# Designing a minibinder for an AsnC/Lrp ligand binding domain

The surface this binder covers has two parts: an exposed beta strand and the helices beside it. It belongs to a transcription regulator AsnC/Lrp ligand binding domain-containing protein from Candidatus Altarchaeales. The 68-residue minibinder lays its own strand along the target's and rests a helix against the target's helices.

Target sequence: MFYFLNLFLNIRNMHYVEIYSEIEDTRKGDVLSRVVNFDNVHLDRLDIFTFYDATDKCMLITKIKCAHLKTLNNTIHDLLKTQNLAEKILEI

Starting binder: NRPIEISIKVNLGGPPRNPELGFSEAEYAEMEKIISAEVEASLKELEKKLEDSGIKVQSIEFTMIPKQ

The predicted pose of the binder on its target:
Amino acid sequence: MFYFLNLFLNIRNMHYVEIYSEIEDTRKGDVLSRVVNFDNVHLDRLDIFTFYDATDKCMLITKIKCAHLKTLNNTIHDLLKTQNLAEKILEI
Amino acid sequence: NRPIEISIKVNLGGPPRNPELGFSEAEYAEMEKIISAEVEASLKELEKKLEDSGIKVQSIEFTMIPKQ
């Protein structure tokens, strides 16, 4: 029974994550999207993209598609640490 | 000095429906339950790590996406 569950969990279970941060300053939003995208990890079976959308609510949006839950969590943690650091730098 | 506030939406792929594998609906439901439990535990751990790093998680929305 556990063999089938492990096999199942490894087959084509894609996890989609969208992370929203409200950034009212459009200059900061644009710069943040570029900084975060530059630092984003590029791994096999991991798609990640950060962009700033000022059309409705001025949101910095990161979309992640990943097959592996542990990789997904580590990626989210690392990217948000980068974003947090970049925001502190831009306060200058 | 203000903590960064974020909202996370998580959309999970459900168990792939493959007739060649021969799983019953009850077996698929058990798989969904196992996947959901793993994700919930992982999200709680992630939320704690983010808050320890000074990142405030305003909300986490979790949805299991039905597979066609």

All structures and binding effects here are computed predictions, not laboratory measurements. Each step tests one or more substitutions against the baseline, the best design so far, and only improvements are carried forward.

1. S42N changes a serine in the binder's helix that touches target L69 and hydrogen bonds to target N73. Taken on its own, it is predicted to be binding-neutral. Asparagine keeps these contacts and adds a hydrogen bond to the backbone of L69, which apparently brings little.

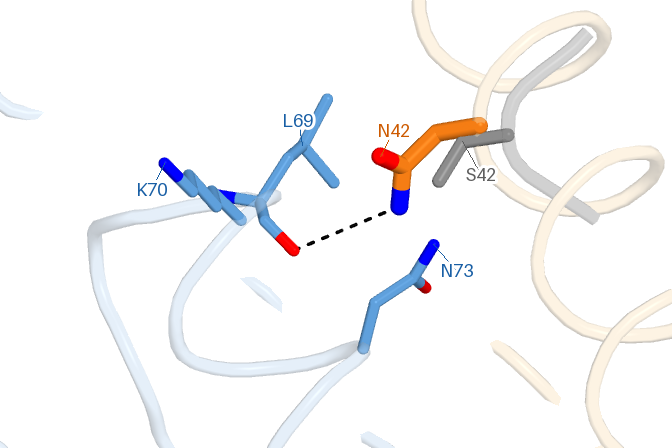
S42N beside target L69, K70 and N73, with the old side chain in gray, the new one in orange and target residues in blue. In every panel, a dashed line is a polar contact in that particular model; the discussion ignores those that don't recur across predictions.

2. I55V shortens a binder loop residue that lies against target L80 and N84. With it, the binder is expected to hold the target just as tightly. Valine still meets N84 but loses L80, suggesting that this particular nonpolar contact is dispensable.

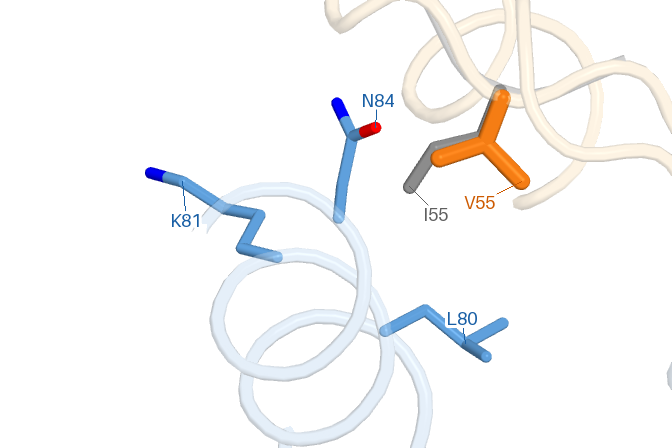
I55V with target L80, K81 and N84.

3. L46H replaces a leucine in the binder's helix that nestles against target I76 and H77. Its predicted effect is to weaken binding. The variant cannot be placed reliably, so its contacts are unknown, but a polar ring is plausibly a poor substitute for leucine beside the nonpolar I76.

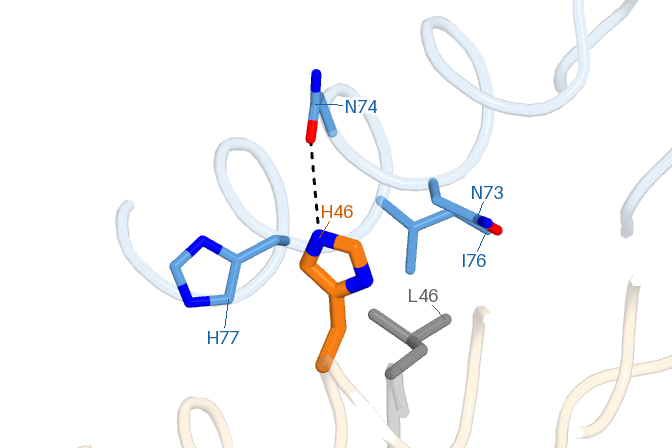
L46H with target N73, N74, I76 and H77.

4. S53Y puts a large aromatic group where the binder's serine only grazes target H77, K81 and N84. By itself, it appears neutral in the model. Tyrosine leans on H77 and K81 and hydrogen bonds to H77, and a backbone hydrogen bond to N84 appears. These additions may only repay the cost of immobilizing a bulky side chain.

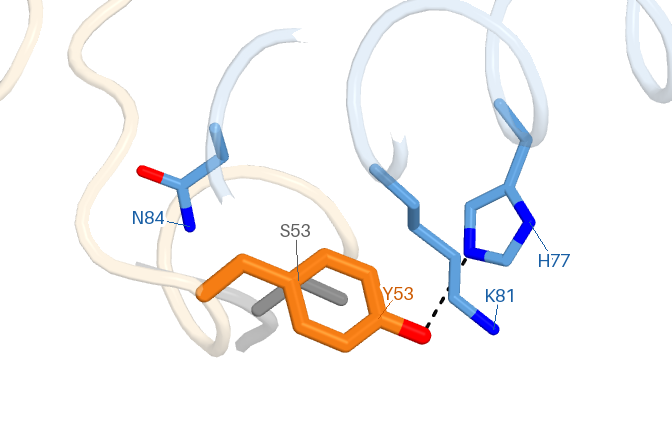
S53Y near target H77, K81 and N84.

5. I55T makes the binder residue that touches target L80 and N84 smaller and polar. The binder is predicted to bind about as tightly as before. Threonine trades that packing for a hydrogen bond to N84, perhaps an even exchange, while binder S42 loses some of its contact with target L69 and N73.

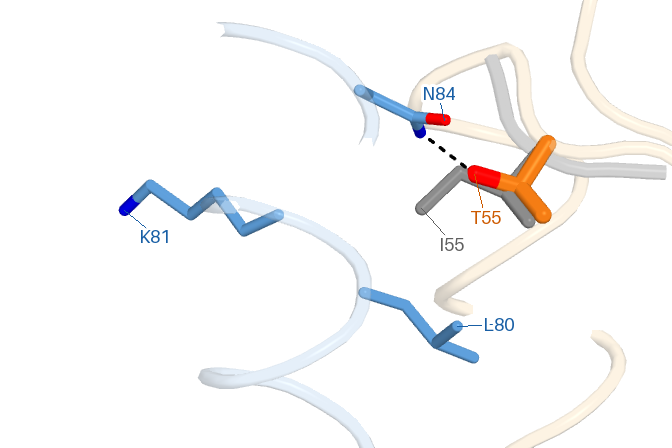
I55T with target L80, K81 and N84.

6. F23M swaps out a ring in a binder loop that just brushes target F4. The computed effect is to leave binding as is. Methionine finds no lasting partner, so this position probably contributes little to the interface.

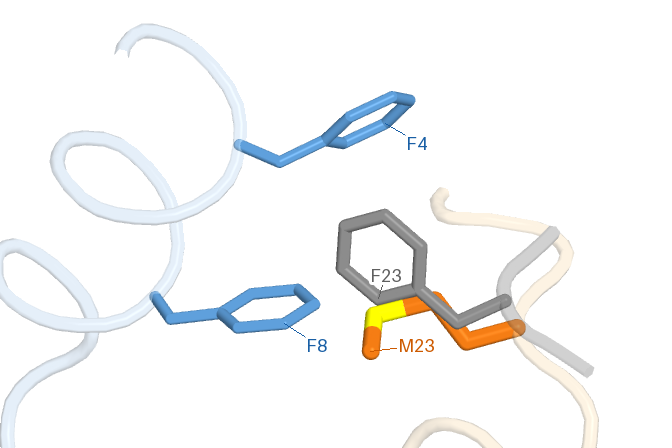
F23M near target F4 and F8.

7. I4L moves the branch point of a side chain near the binder's N terminus, where isoleucine touches target N84 and E87. Taken on its own, it is predicted to favor binding strongly, and it joins the baseline. Leucine sits against target Q83 and N84, and binder L46 gains contact with target N73. Leucine may fit better in this setting, though such modest shifts do not explain the size of the gain.

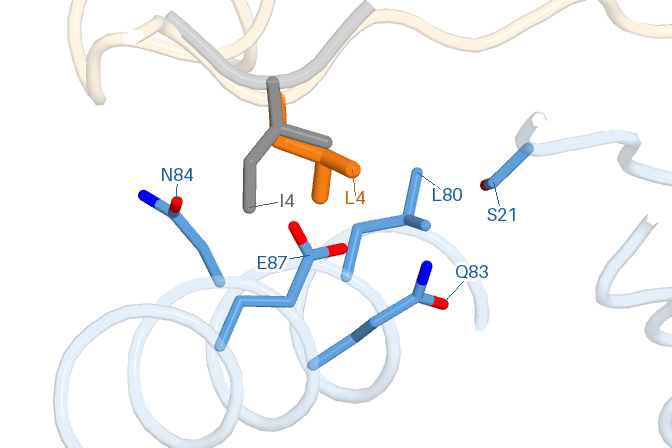
I4L among target S21, L80, Q83, N84 and E87.

8. G13E adds a side chain at the end of the binder's strand, where glycine pairs backbone to backbone with target M14. With it, the modelled binder binds more tightly and becomes the baseline. Glutamate keeps the pairing and both touches and hydrogen bonds to target Y16. Binder L12 also gains contact with target N13, while binder V39 loses target L69, so the benefit may reflect a broader settling of the strand.

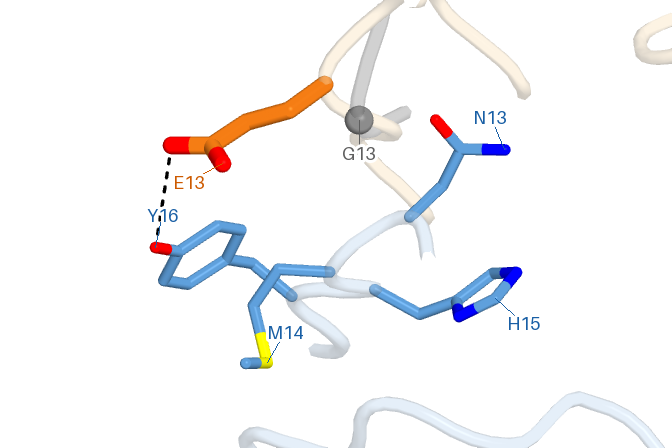
G13E with target N13, M14, H15 and Y16.

9. N11T/L12T changes two binder strand residues: N11 pairs with the backbone of target Y16, and L12 touches target N13 and H15. Together they are predicted to strengthen binding, and both are kept. T11 preserves the pairing, T12 hydrogen bonds to H15 while resting against it, and binder E13 gains contacts with target N13 and M14. Threonine's preference for strands may help alongside the new bonds, but neither substitution can be credited alone.

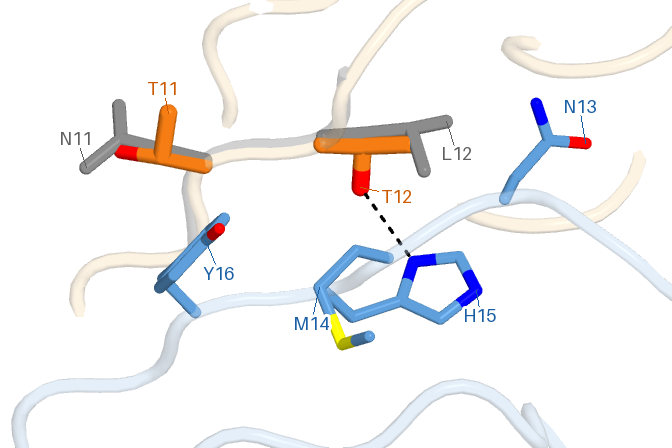
N11T/L12T with target N13, M14, H15 and Y16.

10. E13G removes the binder glutamate, which now contacts target N13, M14 and Y16. On its own, the reversal is computed to be binding-neutral, so E13 stays. Glycine retains only the backbone pairing with M14. Perhaps the neighboring threonines now steady this end of the strand enough to make glutamate less important.

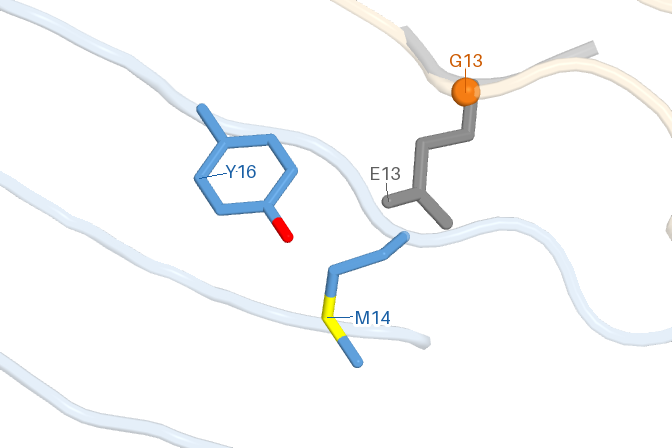
E13G beside target M14 and Y16.

11. K9N replaces a binder lysine that pairs with the backbone of target E18 and lies against target Y20. The binder is expected to bind just as tightly. Asparagine loses Y20 but keeps the pairing, which is probably what matters most here.

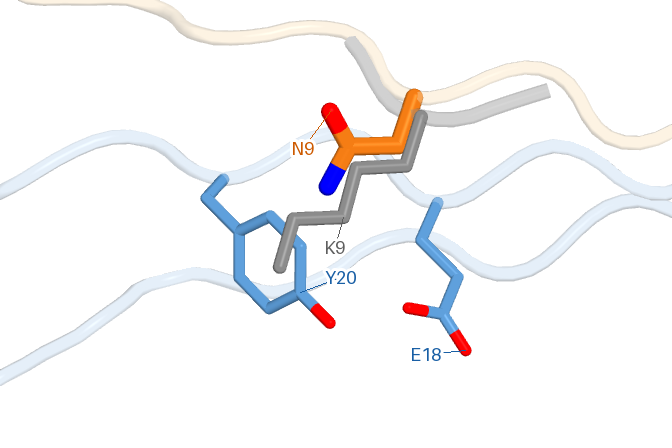
K9N with target E18 and Y20.

12. E5D shortens an acidic binder loop residue in only glancing contact with target Y20 and S21. In the prediction, this leaves binding unchanged. Aspartate pairs with the backbone of target E22 but also sits close to its negative charge, and the two effects may cancel.

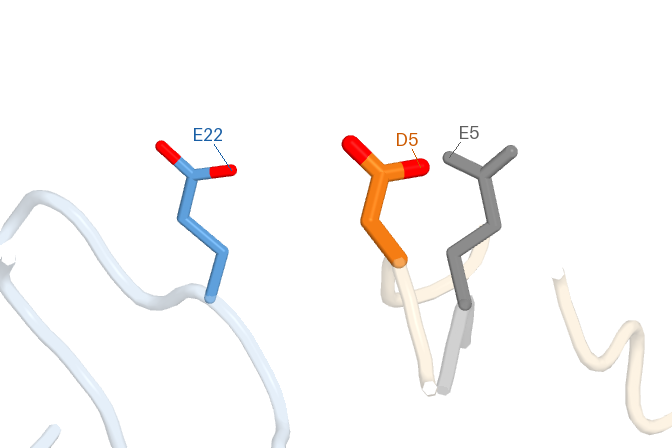
E5D beside target E22.

13. M31Q/S42T alters the binder's helix, where M31 touches target L5 and L9, and S42 touches target L69 and hydrogen bonds to target N73. Taken together, the pair appears neutral in the model. Glutamine shifts to target F8, while threonine meets L69 and N73 without the hydrogen bonds, suggesting that those bonds are not essential.

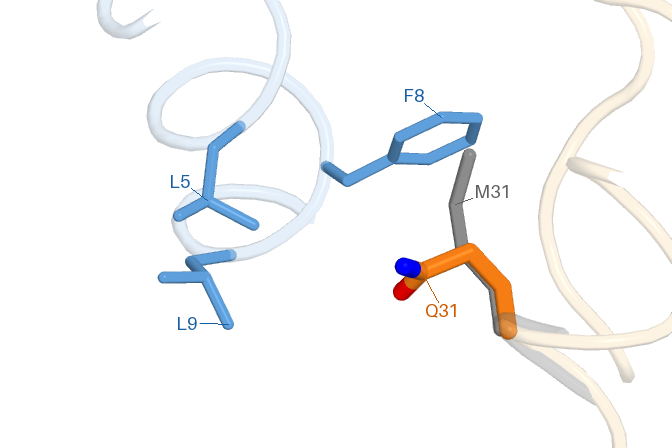
M31Q with target L5, F8 and L9.

14. L4I/S7N changes the binder leucine beside target Q83 and N84, and a binder serine paired with the backbone of target Y20. With both, predicted binding is about as tight as before. Isoleucine turns to target S21, I23 and E87, and asparagine keeps the pairing. The contrast with step 7 could mean that isoleucine finds another seat in this background, or that S7N compensates.

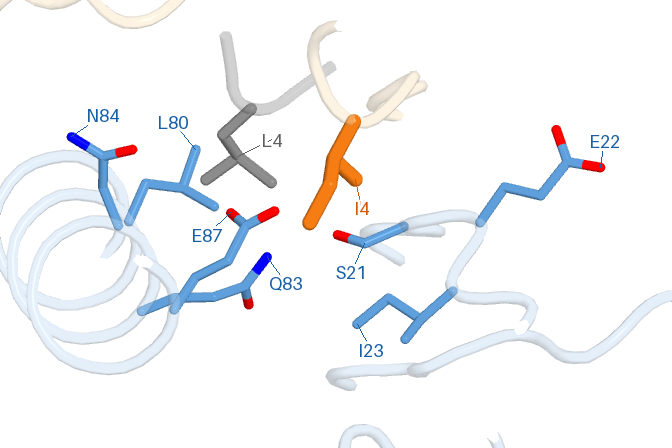
L4I among target S21, I23, Q83, N84 and E87.

15. E20N/S53A replaces a binder loop glutamate with no stable target partner and a binder serine that now hydrogen bonds to target H77. The pair's expected effect is to leave binding as is. Neither new residue holds a contact with the target, so the bond to H77 seems expendable.

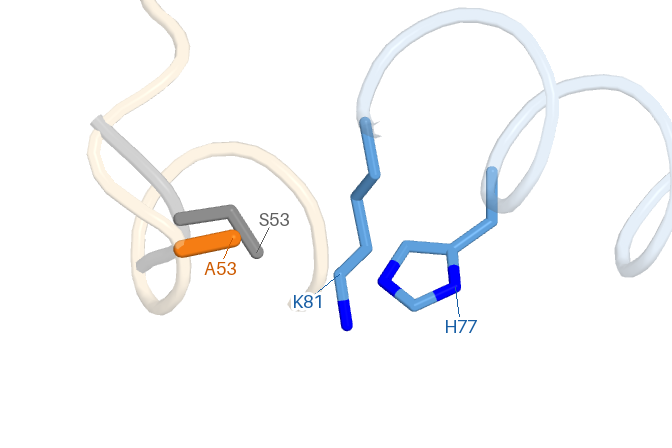
S53A near target H77 and K81.

16. K9F puts an aromatic ring in place of the binder lysine that pairs with target E18 and touches target Y20. Taken alone, it is predicted to be binding-neutral. Phenylalanine keeps both interactions, and its ring apparently offers Y20 no more than lysine's long carbon chain does.

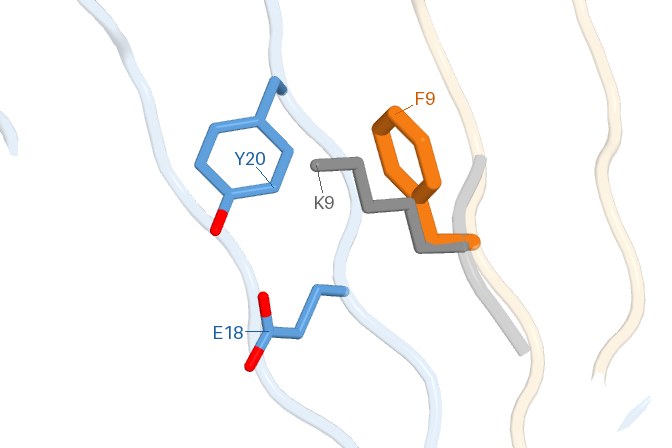
K9F with target E18 and Y20.

The best design overall is the baseline from step 9. It carries I4L/N11T/L12T/G13E, has a confidently modelled interface, and is predicted to bind far better than the starting binder.

Final binder: NRPLEISIKVTTEGPPRNPELGFSEAEYAEMEKIISAEVEASLKELEKKLEDSGIKVQSIEFTMIPKQ

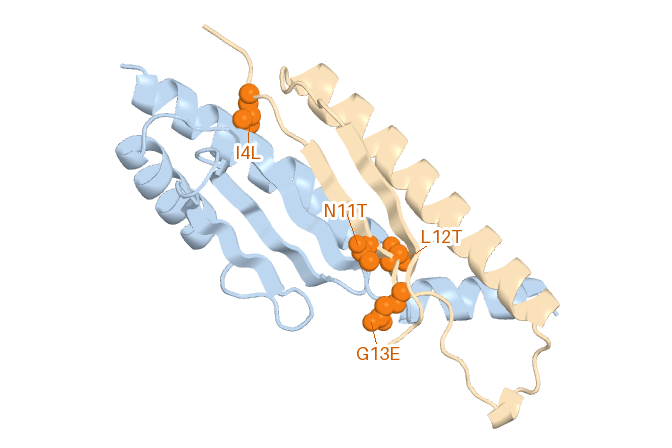
The whole final complex, with the target in pale blue, the binder in pale orange and the side chains that differ from the start as orange spheres.

For this target, the predictions favor a binder strand whose positions 7, 9, 11 and 13 pair with the backbones of target Y20, E18, Y16 and M14. Nonpolar binder residues I6, I8 and V10 cover target I19 and V17. Threonines at binder positions 11 and 12 are favored as a pair, with T12 hydrogen bonding to target H15. Leucine at binder position 4 and glutamate at 13 are also preferred, though their advantages appear to depend on the surrounding sequence.

Along the binder's helix, the predictions favor keeping leucine at position 46 against target I76 and H77, with binder L50 continuing the nonpolar face toward target L80. Histidine at 46 is the substitution to avoid. Binder positions 5, 9, 23, 42, 53 and 55 tolerate the alternatives tried, and extra contacts at these sites bring no clear predicted gain in binding.